# Fitting a nanobody to a PepSY domain

Oily side chains and charged ones lie close together on this site, and a binder has to cover the first without stranding the second away from water. The target was a PepSY domain-containing protein from Fibrella, possibly one domain of a longer chain, and the binder was a 126-residue nanobody. The structures here were modelled, and every effect on binding is a prediction drawn from them, not a measurement.

Target sequence: MPQLTEQEVIKMAAQALQTHKMGFDPLEGFQARYVENKSLRDGQIDSVWIVSYVTPPSSFDQHDHFMYISDSRGEILYIITQSGYVG

Starting nanobody: QVQLQESGGGLVQAGGSLRLSCAASGNTAHLNGMGWYRQAPGKERELVASIASNGFEYYADSVKGRFTISRDNAKNTVYLQMNSLKPEDTAVYYCAATTRKYDGSSPRRRERVDYWGQGTQVTVSS

Here is the predicted structure of the unmutated complex.
């Protein structure tokens, strides 16, 4: 059972992107899914929300980005982008 | 496949209010984001507000606190309540909608907006 709701993690993600002046495609919005016991980038295991969003529109392409949020700690862990990890 | 029908535009004095509606019909099962763009003469079209099927809302800075977007998913209708209107809000307002399958990647060079309405004129007199 997740401790955070989908609505809460989406708000966290949108606020974090705004705070860090990172772009997203607002018409596409955010989608979130809960994954239990996920093996993280550093090898630790946690239950997380994975929030996907799309990069801003461009003349060439757009990419999905994935923000990992710890359900147990209630905090953003990192973002997987087309260039690697942020955070 | 999907038709978007706007209503509610018109002429209003500065400080007044209007409510725009956009009803989607046709094959609407995969709609996700719906929202409003506007274009004033000589300016680029800009996203004013949007709302996703999961309730995420977005507002351009120029309209925050004055405009409110809402969505009735059962009717596939989005509304834009526009309060405290200013002459600079004068524009043609276009309803827009997208479809997006969750798959973890984005197609290259795809058009971001899948459907457009015909536009409705909003004129705010000083």
């Amino acid at each position: 059972m997740p401790q955070l709701t989908e609505q809460e993690v989406i708000k966290m993600a949108a606020q974090a992107l705004q705070t860090h002046k990172m772009g997203f495609d607002p018409l596409e919005g955010f989608q979130a899914r809960y994954v239990e016991n996920k093996s993280l980038r550093d090898g630790q295991i946690d239950s997380v929300w994975i929030v996907s969003y799309v990069t801003p529109p461009s003349s060439f392409d757009q990419h999905d980005h994935f923000m990992y949020i710890s359900d147990s700690r209630g905090e953003i862990l990192y973002i997987i982008t087309q260039s690697g990890y942020v955070g | 496949q999907v038709q978007l029908q706007e209503s509610g535009g018109g002429l209003v004095q500065a400080g007044g209010s209007l409510r725009l509606s956009c009803a989607a019909s046709g094959n609407t099962a995969h709609l996700n984001g719906m929202g409003w763009y506007r274009q004033a003469p000589g300016k680029e079209r800009e996203l004013v507000a949007s709302i996703a099927s999961n309730g995420f809302e977005y507002y351009a800075d120029s309209v925050k606190g004055r405009f409110t977007i809402s969505r009735d998913n059962a009717k596939n209708t989005v509304y834009l309540q526009m309060n405290s209107l200013k002459p600079e809000d004068t524009a043609v307002y276009y309803c827009a909608a997208t479809t997006r399958k969750y798959d973890g990647s984005s197609p290259r060079r795809r058009e971001r907006v899948d459907y457009w309405g015909q536009g409705t004129q909003v004129t705010v007199s000083s």

Residues are numbered sequentially along each chain, not by an antibody scheme. All mutations were in the binder, and each candidate was built on the best design so far and compared with it. The starting design had no reliable placement on the target.

## The binder's three CDR loops

The first candidate combined G33Y in CDR1 with Y102A in CDR3, and predicted affinity was lower. One mutation put a ring where there had been no side chain, while the other removed a ring. Neither design had a dependable pose, so contacts could not explain the loss.

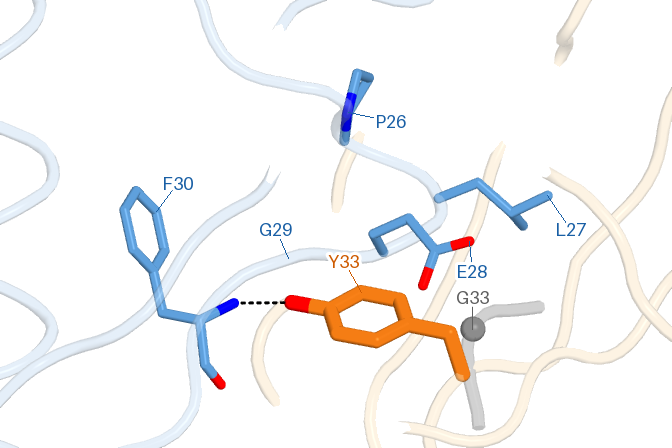
G33Y near target residues P26 to F30, with the old side chain gray, the new one orange and the target's residues blue. Each close-up shows one of several predicted models, with close polar atoms joined by dashes; the text goes by what most predictions agree on, which may be fewer bonds.

R100I and S106T, both in CDR3, left predicted binding essentially unchanged. Trading a positive charge for a branched hydrocarbon and adding a methyl group did not settle the pose, and the starting design stayed.

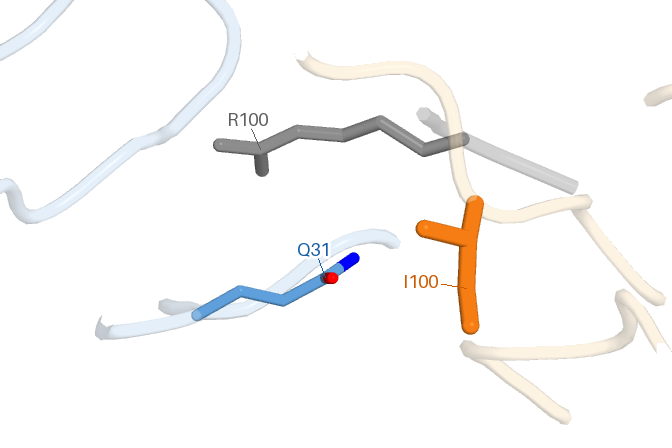
R100I beside target Q31, with the old binder laid onto the new pose.

With S50K in CDR2 and S105T in CDR3, predicted binding was reduced. Lysine is much longer than serine and carries a charge, whereas threonine is only slightly bulkier, but the uncertain placement left the cause unknown.

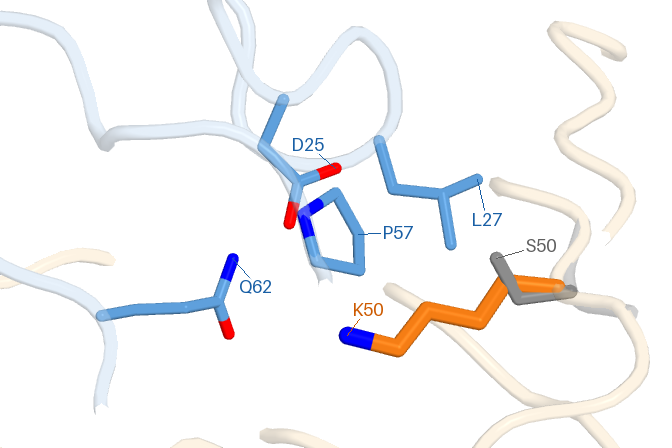
S50K with target D25, L27, P57 and Q62, the old binder superimposed on the new pose.

F56M in CDR2 and Y102Q in CDR3 made no appreciable difference to predicted affinity. Both replaced aromatic rings with flexible chains, one oily and one polar. The binder still lacked a clear position, and the pair was not kept.

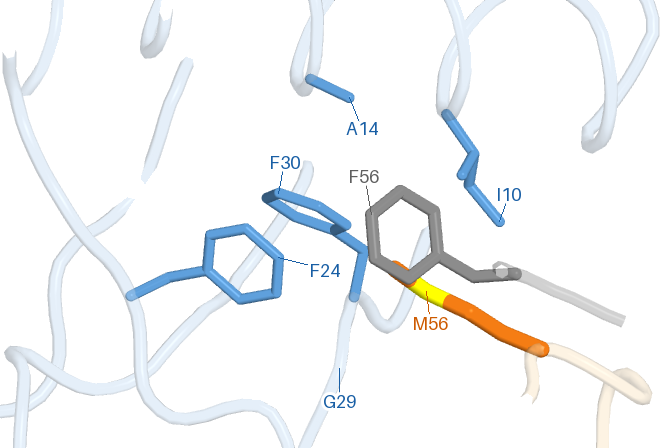
F56M among target I10, A14, F24, G29 and F30.

Next came N32Y in CDR1 and T98V in CDR3, for which predicted affinity was lower. The first added a ring, and the second exchanged a hydroxyl for a methyl. No trustworthy contacts were available to separate their effects.

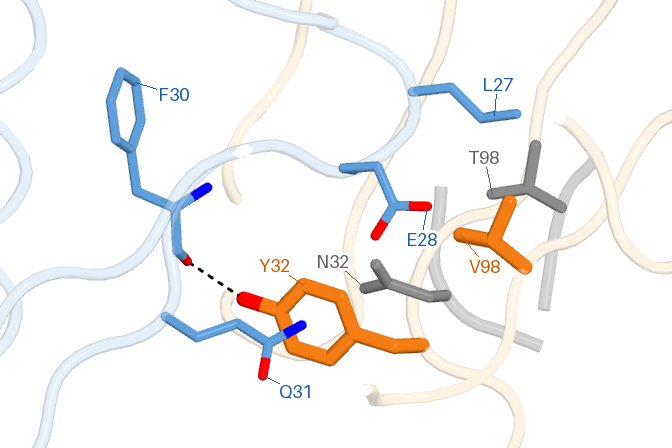
N32Y and T98V with target L27, E28, F30 and Q31.

Pairing F56S in CDR2 with P107W in CDR3 reduced predicted binding. Serine gave up hydrophobic surface, and tryptophan replaced proline's backbone constraint with bulk. Either might have mattered, but the pose remained unresolved.

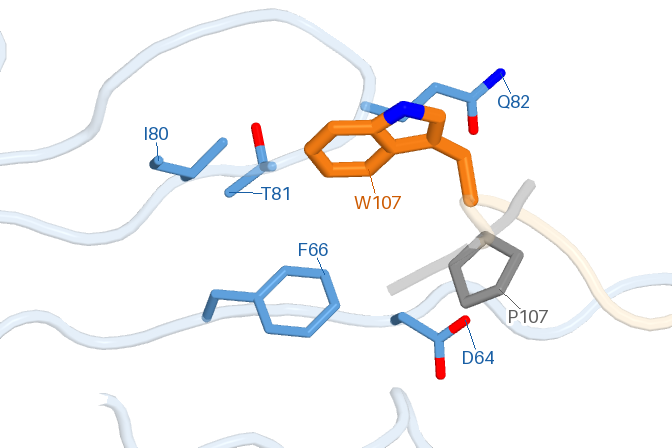
P107W near target D64, F66, I80, T81 and Q82, with the old binder laid onto the new pose.

For Y58R in CDR2 with R109L in CDR3, predicted affinity was lower. Net charge stayed the same, with an arginine gained in one loop and lost in another. The model offered no firm interface to account for the result.

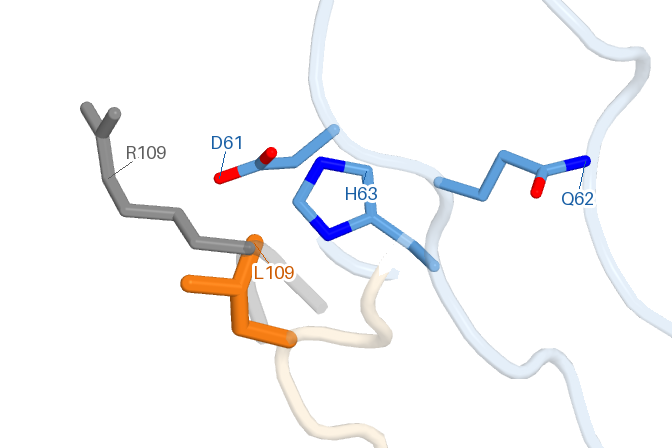
R109L beside target D61, Q62 and H63, the old binder overlaid on the new pose.

R109F and R112N, both in CDR3, gave reduced predicted binding. Removing two positive charges may have lessened attraction to an acidic target, although no secure pose supported that inference. The starting design remained the best so far.

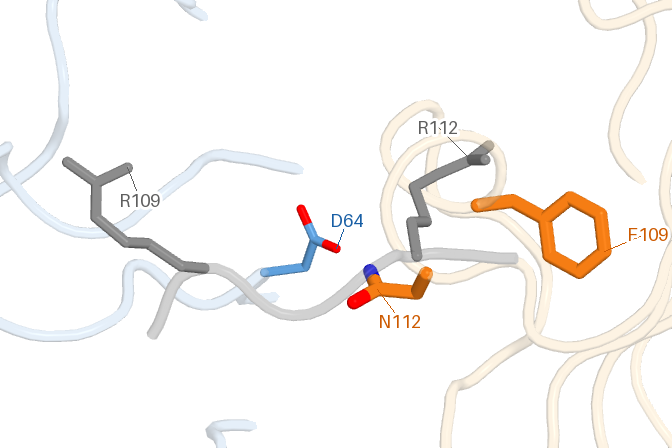
R112N and R109F with target D64, the old binder laid onto the new pose.

## The target's strands and the loop around L27

N32F in CDR1 and S105D in CDR3 improved predicted binding, and both were carried forward. The binder now had a well-defined pose. Its F32 lay against target F30 and Q31, while its D105 packed against target F66, Y68 and I80 and hydrogen-bonded to Y68. A ring suits an aromatic neighbour and a carboxylate readily accepts a tyrosine's hydrogen bond, so either could have helped. The earlier N32Y had also supplied a ring, but with an extra hydroxyl and a different partner mutation.

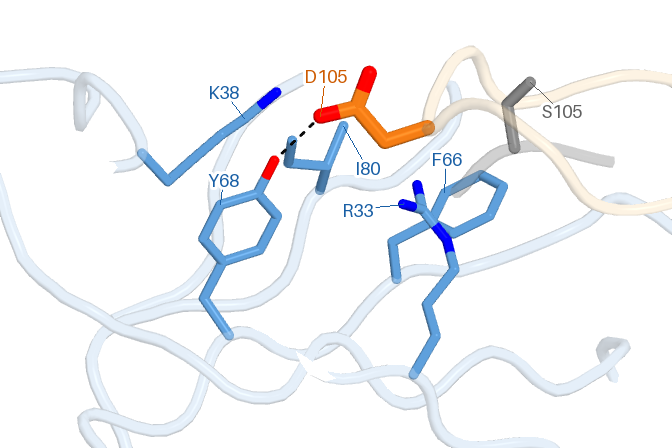
S105D with target R33, K38, F66, Y68 and I80, the old binder superimposed on the new pose.

When F32T in CDR1 was combined with R100N in CDR3, predicted affinity was lower and the pose became uncertain again. Binder R100 had only grazed target Q31, whereas F32 had rested on both F30 and Q31. Losing the ring was the likelier cause, though it was not tested alone.

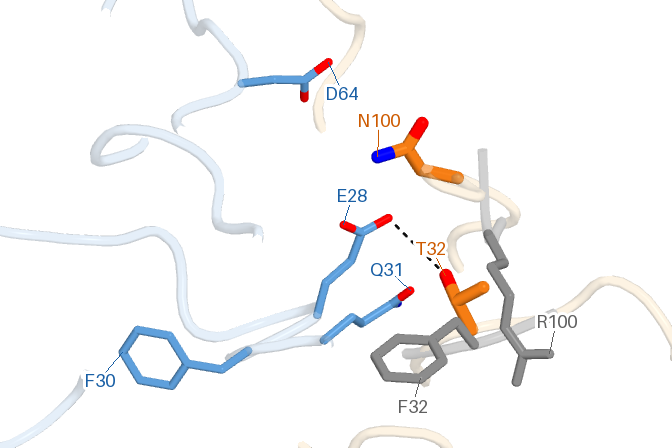
F32T and R100N with target E28, F30, Q31 and D64.

The CDR2 mutations S50F and Y58W reduced predicted binding, leaving no reliable placement. Binder S50 had hydrogen-bonded to the backbone of target P26 and touched L27, and binder Y58 had packed against P26. Phenylalanine cannot supply that hydrogen bond, and both larger side chains may have crowded the loop. The earlier losses involving S50K and Y58R were consistent with a close fit here.

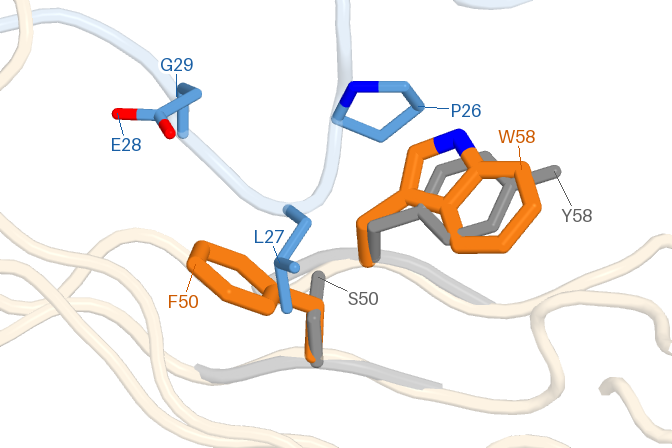
S50F and Y58W beside target P26 to G29, with the variant laid onto the earlier design's pose.

With A52T in CDR2 and Y102F in CDR3, predicted affinity was higher, making this the best design so far. Binder A52 had made no consistent contact, and T52 only brushed target L27, E28 and G29. Without its hydroxyl, the binder's ring at 102 lost its hydrogen bond and packing with target D64. It stayed against target Q31, S52 and F66 and also reached A32, R33 and I50. That hydrogen bond therefore seemed dispensable, but the gain could not be assigned to one mutation.

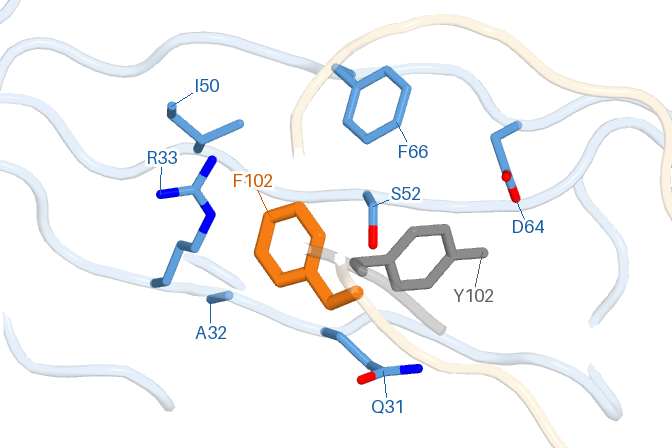
Y102F among target Q31, A32, R33, I50, S52, D64 and F66.

F102E and D114Y, both in CDR3, made predicted affinity much higher and were kept. Binder E102 held no steady contact, giving up all of the ring's packing on the target's strands. Position 114 went the other way: aspartate had made no lasting contact, while tyrosine hydrogen-bonded to target D25 and packed against L27. Elsewhere, binder F56 gained packing on target I10 and D103 on R33, while D105 left I80.

Tyrosine plausibly suited a loop offering an acid beside a leucine, and the binder may have settled differently as a whole. The two mutations were not separated, but the pair showed that a ring at 102 was not essential in the model.

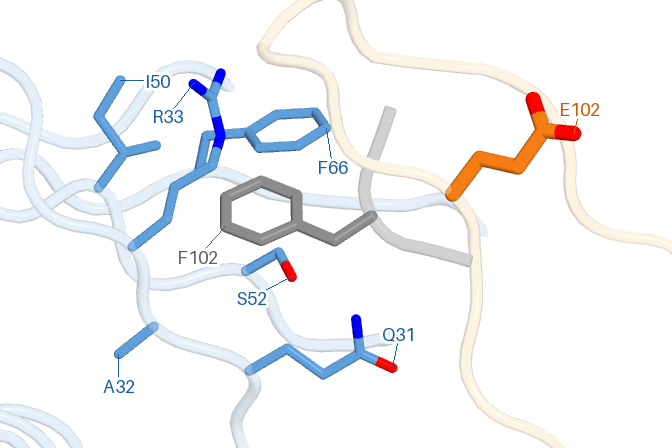
F102E with target Q31, A32, R33, I50, S52 and F66.

## The target's helix and the region around D64

After F56I in CDR2 and R110H in CDR3, predicted binding was sharply reduced. Binder F56 had covered a hydrophobic patch formed by target I10, A14, F24, G29 and F30, but isoleucine reached only I10. Binder H110 replaced arginine's salt bridges to target E28 and D64 with hydrogen bonds, kept the contacts with V54 and Q62, and added H63. Binder N54 also lost its backbone hydrogen bond to target Q7, while D103 and P107 came away from R33 and F66, respectively.

The poorer coverage at 56 was a plausible cause. F56S had also appeared in a losing pair, and the long, oily methionine in a neutral one, though neither had a dependable pose.

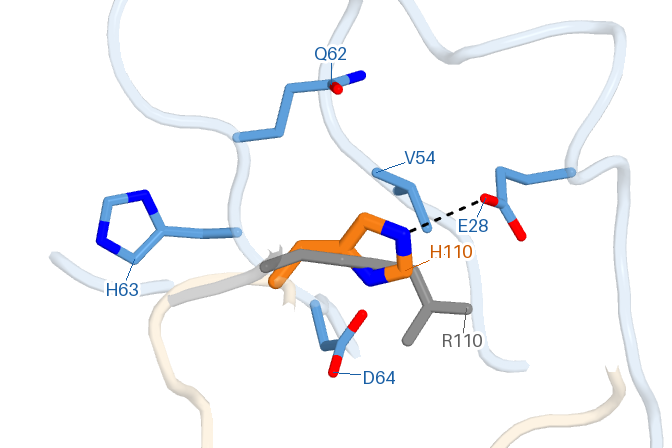
R110H with target E28, V54, Q62, H63 and D64.

For G35E in CDR1 with R112H in CDR3, predicted affinity was far lower, and the binder lost its defined position. Binder G35 had just touched target L27, so glutamate may have forced bulk and charge against an oily residue. Binder R112 had packed on target P57 and hydrogen-bonded to Q62, a reach that histidine might not match, nor the asparagine tried earlier.

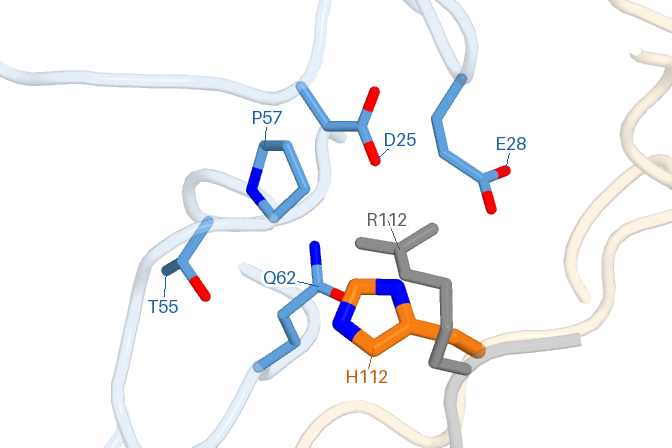
R112H with target D25, E28, T55, P57 and Q62, the variant laid onto the earlier design's pose.

R110L in CDR3 improved predicted binding on its own and was carried forward. Leucine surrendered the salt bridges to target E28 and D64, yet packed on V54, H63 and D64 and preserved the backbone-to-backbone hydrogen bond with Q62. Binder R108 gained packing and a backbone hydrogen bond with target D64. Binder D105 now bonded to target Y68 through its backbone instead of its side chain, and both D105 and P107 left F66.

Burying a charge costs hydration energy that salt bridges do not always repay, so leucine may have fitted beside target V54 more cheaply. This also suggested that lost salt bridges alone did not explain the F56I and R110H result.

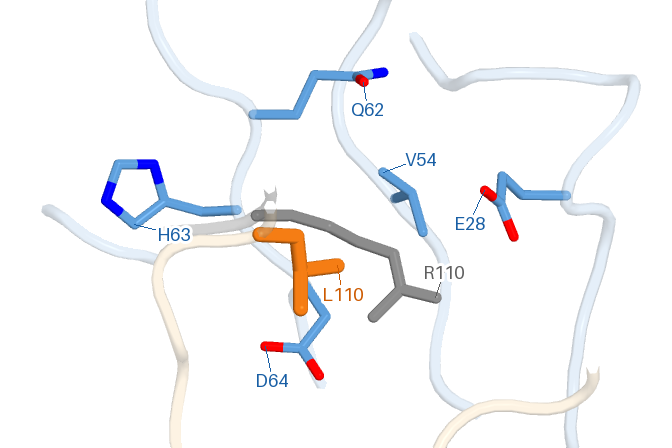
R110L with target E28, V54, Q62, H63 and D64.

P107L in CDR3 made predicted affinity much lower. Binder P107 had packed against target I80, T81 and Q82, and leucine kept I80 and T81 but missed Q82. Further along the loop, binder K101 lost its packing on target Q31 and V54 and its hydrogen bond to S52. These distant losses suggested that proline helped hold CDR3 in shape, which would also fit the earlier result involving P107W.

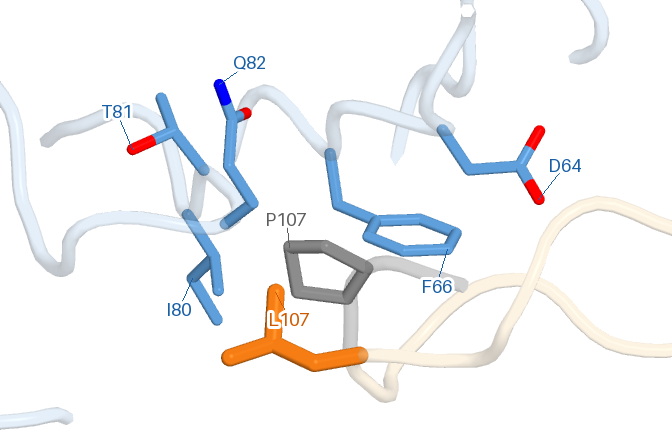
P107L with target D64, F66, I80, T81 and Q82.

## What this target wants from a binder

The best design overall was the R110L candidate, which differed from the start by N32F, A52T, Y102E, S105D, R110L and D114Y. Its predicted affinity was much higher than the starting design's, and its interface was modelled with confidence.

Final nanobody: QVQLQESGGGLVQAGGSLRLSCAASGNTAHLFGMGWYRQAPGKERELVASITSNGFEYYADSVKGRFTISRDNAKNTVYLQMNSLKPEDTAVYYCAATTRKEDGDSPRRLERVYYWGQGTQVTVSS

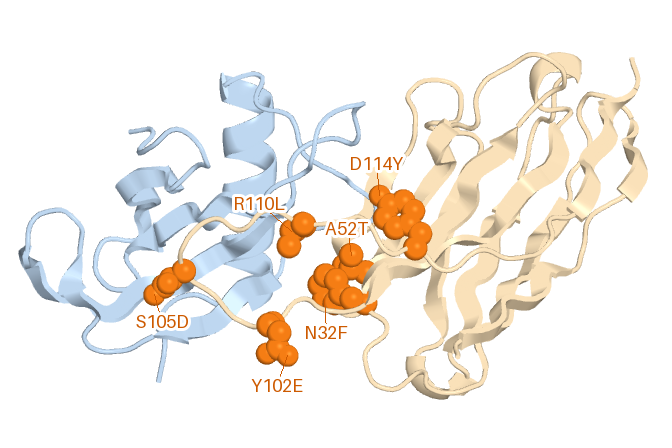
The whole final complex, with the target pale blue, the binder pale orange and side chains that differ from the start shown as orange spheres.

Around the target's helix and the stretch from F24 to Q31, the predictions favored aromatic side chains: binder F32 against target F30 and Q31, F56 over I10, F24 and F30, Y58 on P26, and Y114 at D25 and L27. Small polar residues complemented them, with binder S50 bonding to the backbone of target P26 and N54 to E6, Q7 and F30. Most of this evidence came from paired mutations or modelled contacts alone.

In CDR3, the clearest predicted preferences, each isolated by a single mutation, were leucine over arginine at 110 and proline over leucine at 107. Charges remained where they had partners: binder D105 formed a salt bridge with target K38, R108 with D64, and R109 with D61, while K101 hydrogen-bonded to S52. Position 102 needed no steady contact.

The predictions argued against losing that proline and, less directly, against shrinking the rings at binder positions 32 and 56, adding bulk at 33, 35 or 50, or replacing Y58, R109 or R112. They favored covering the target's oily patches while preserving the shape of CDR3, even at the price of a salt bridge.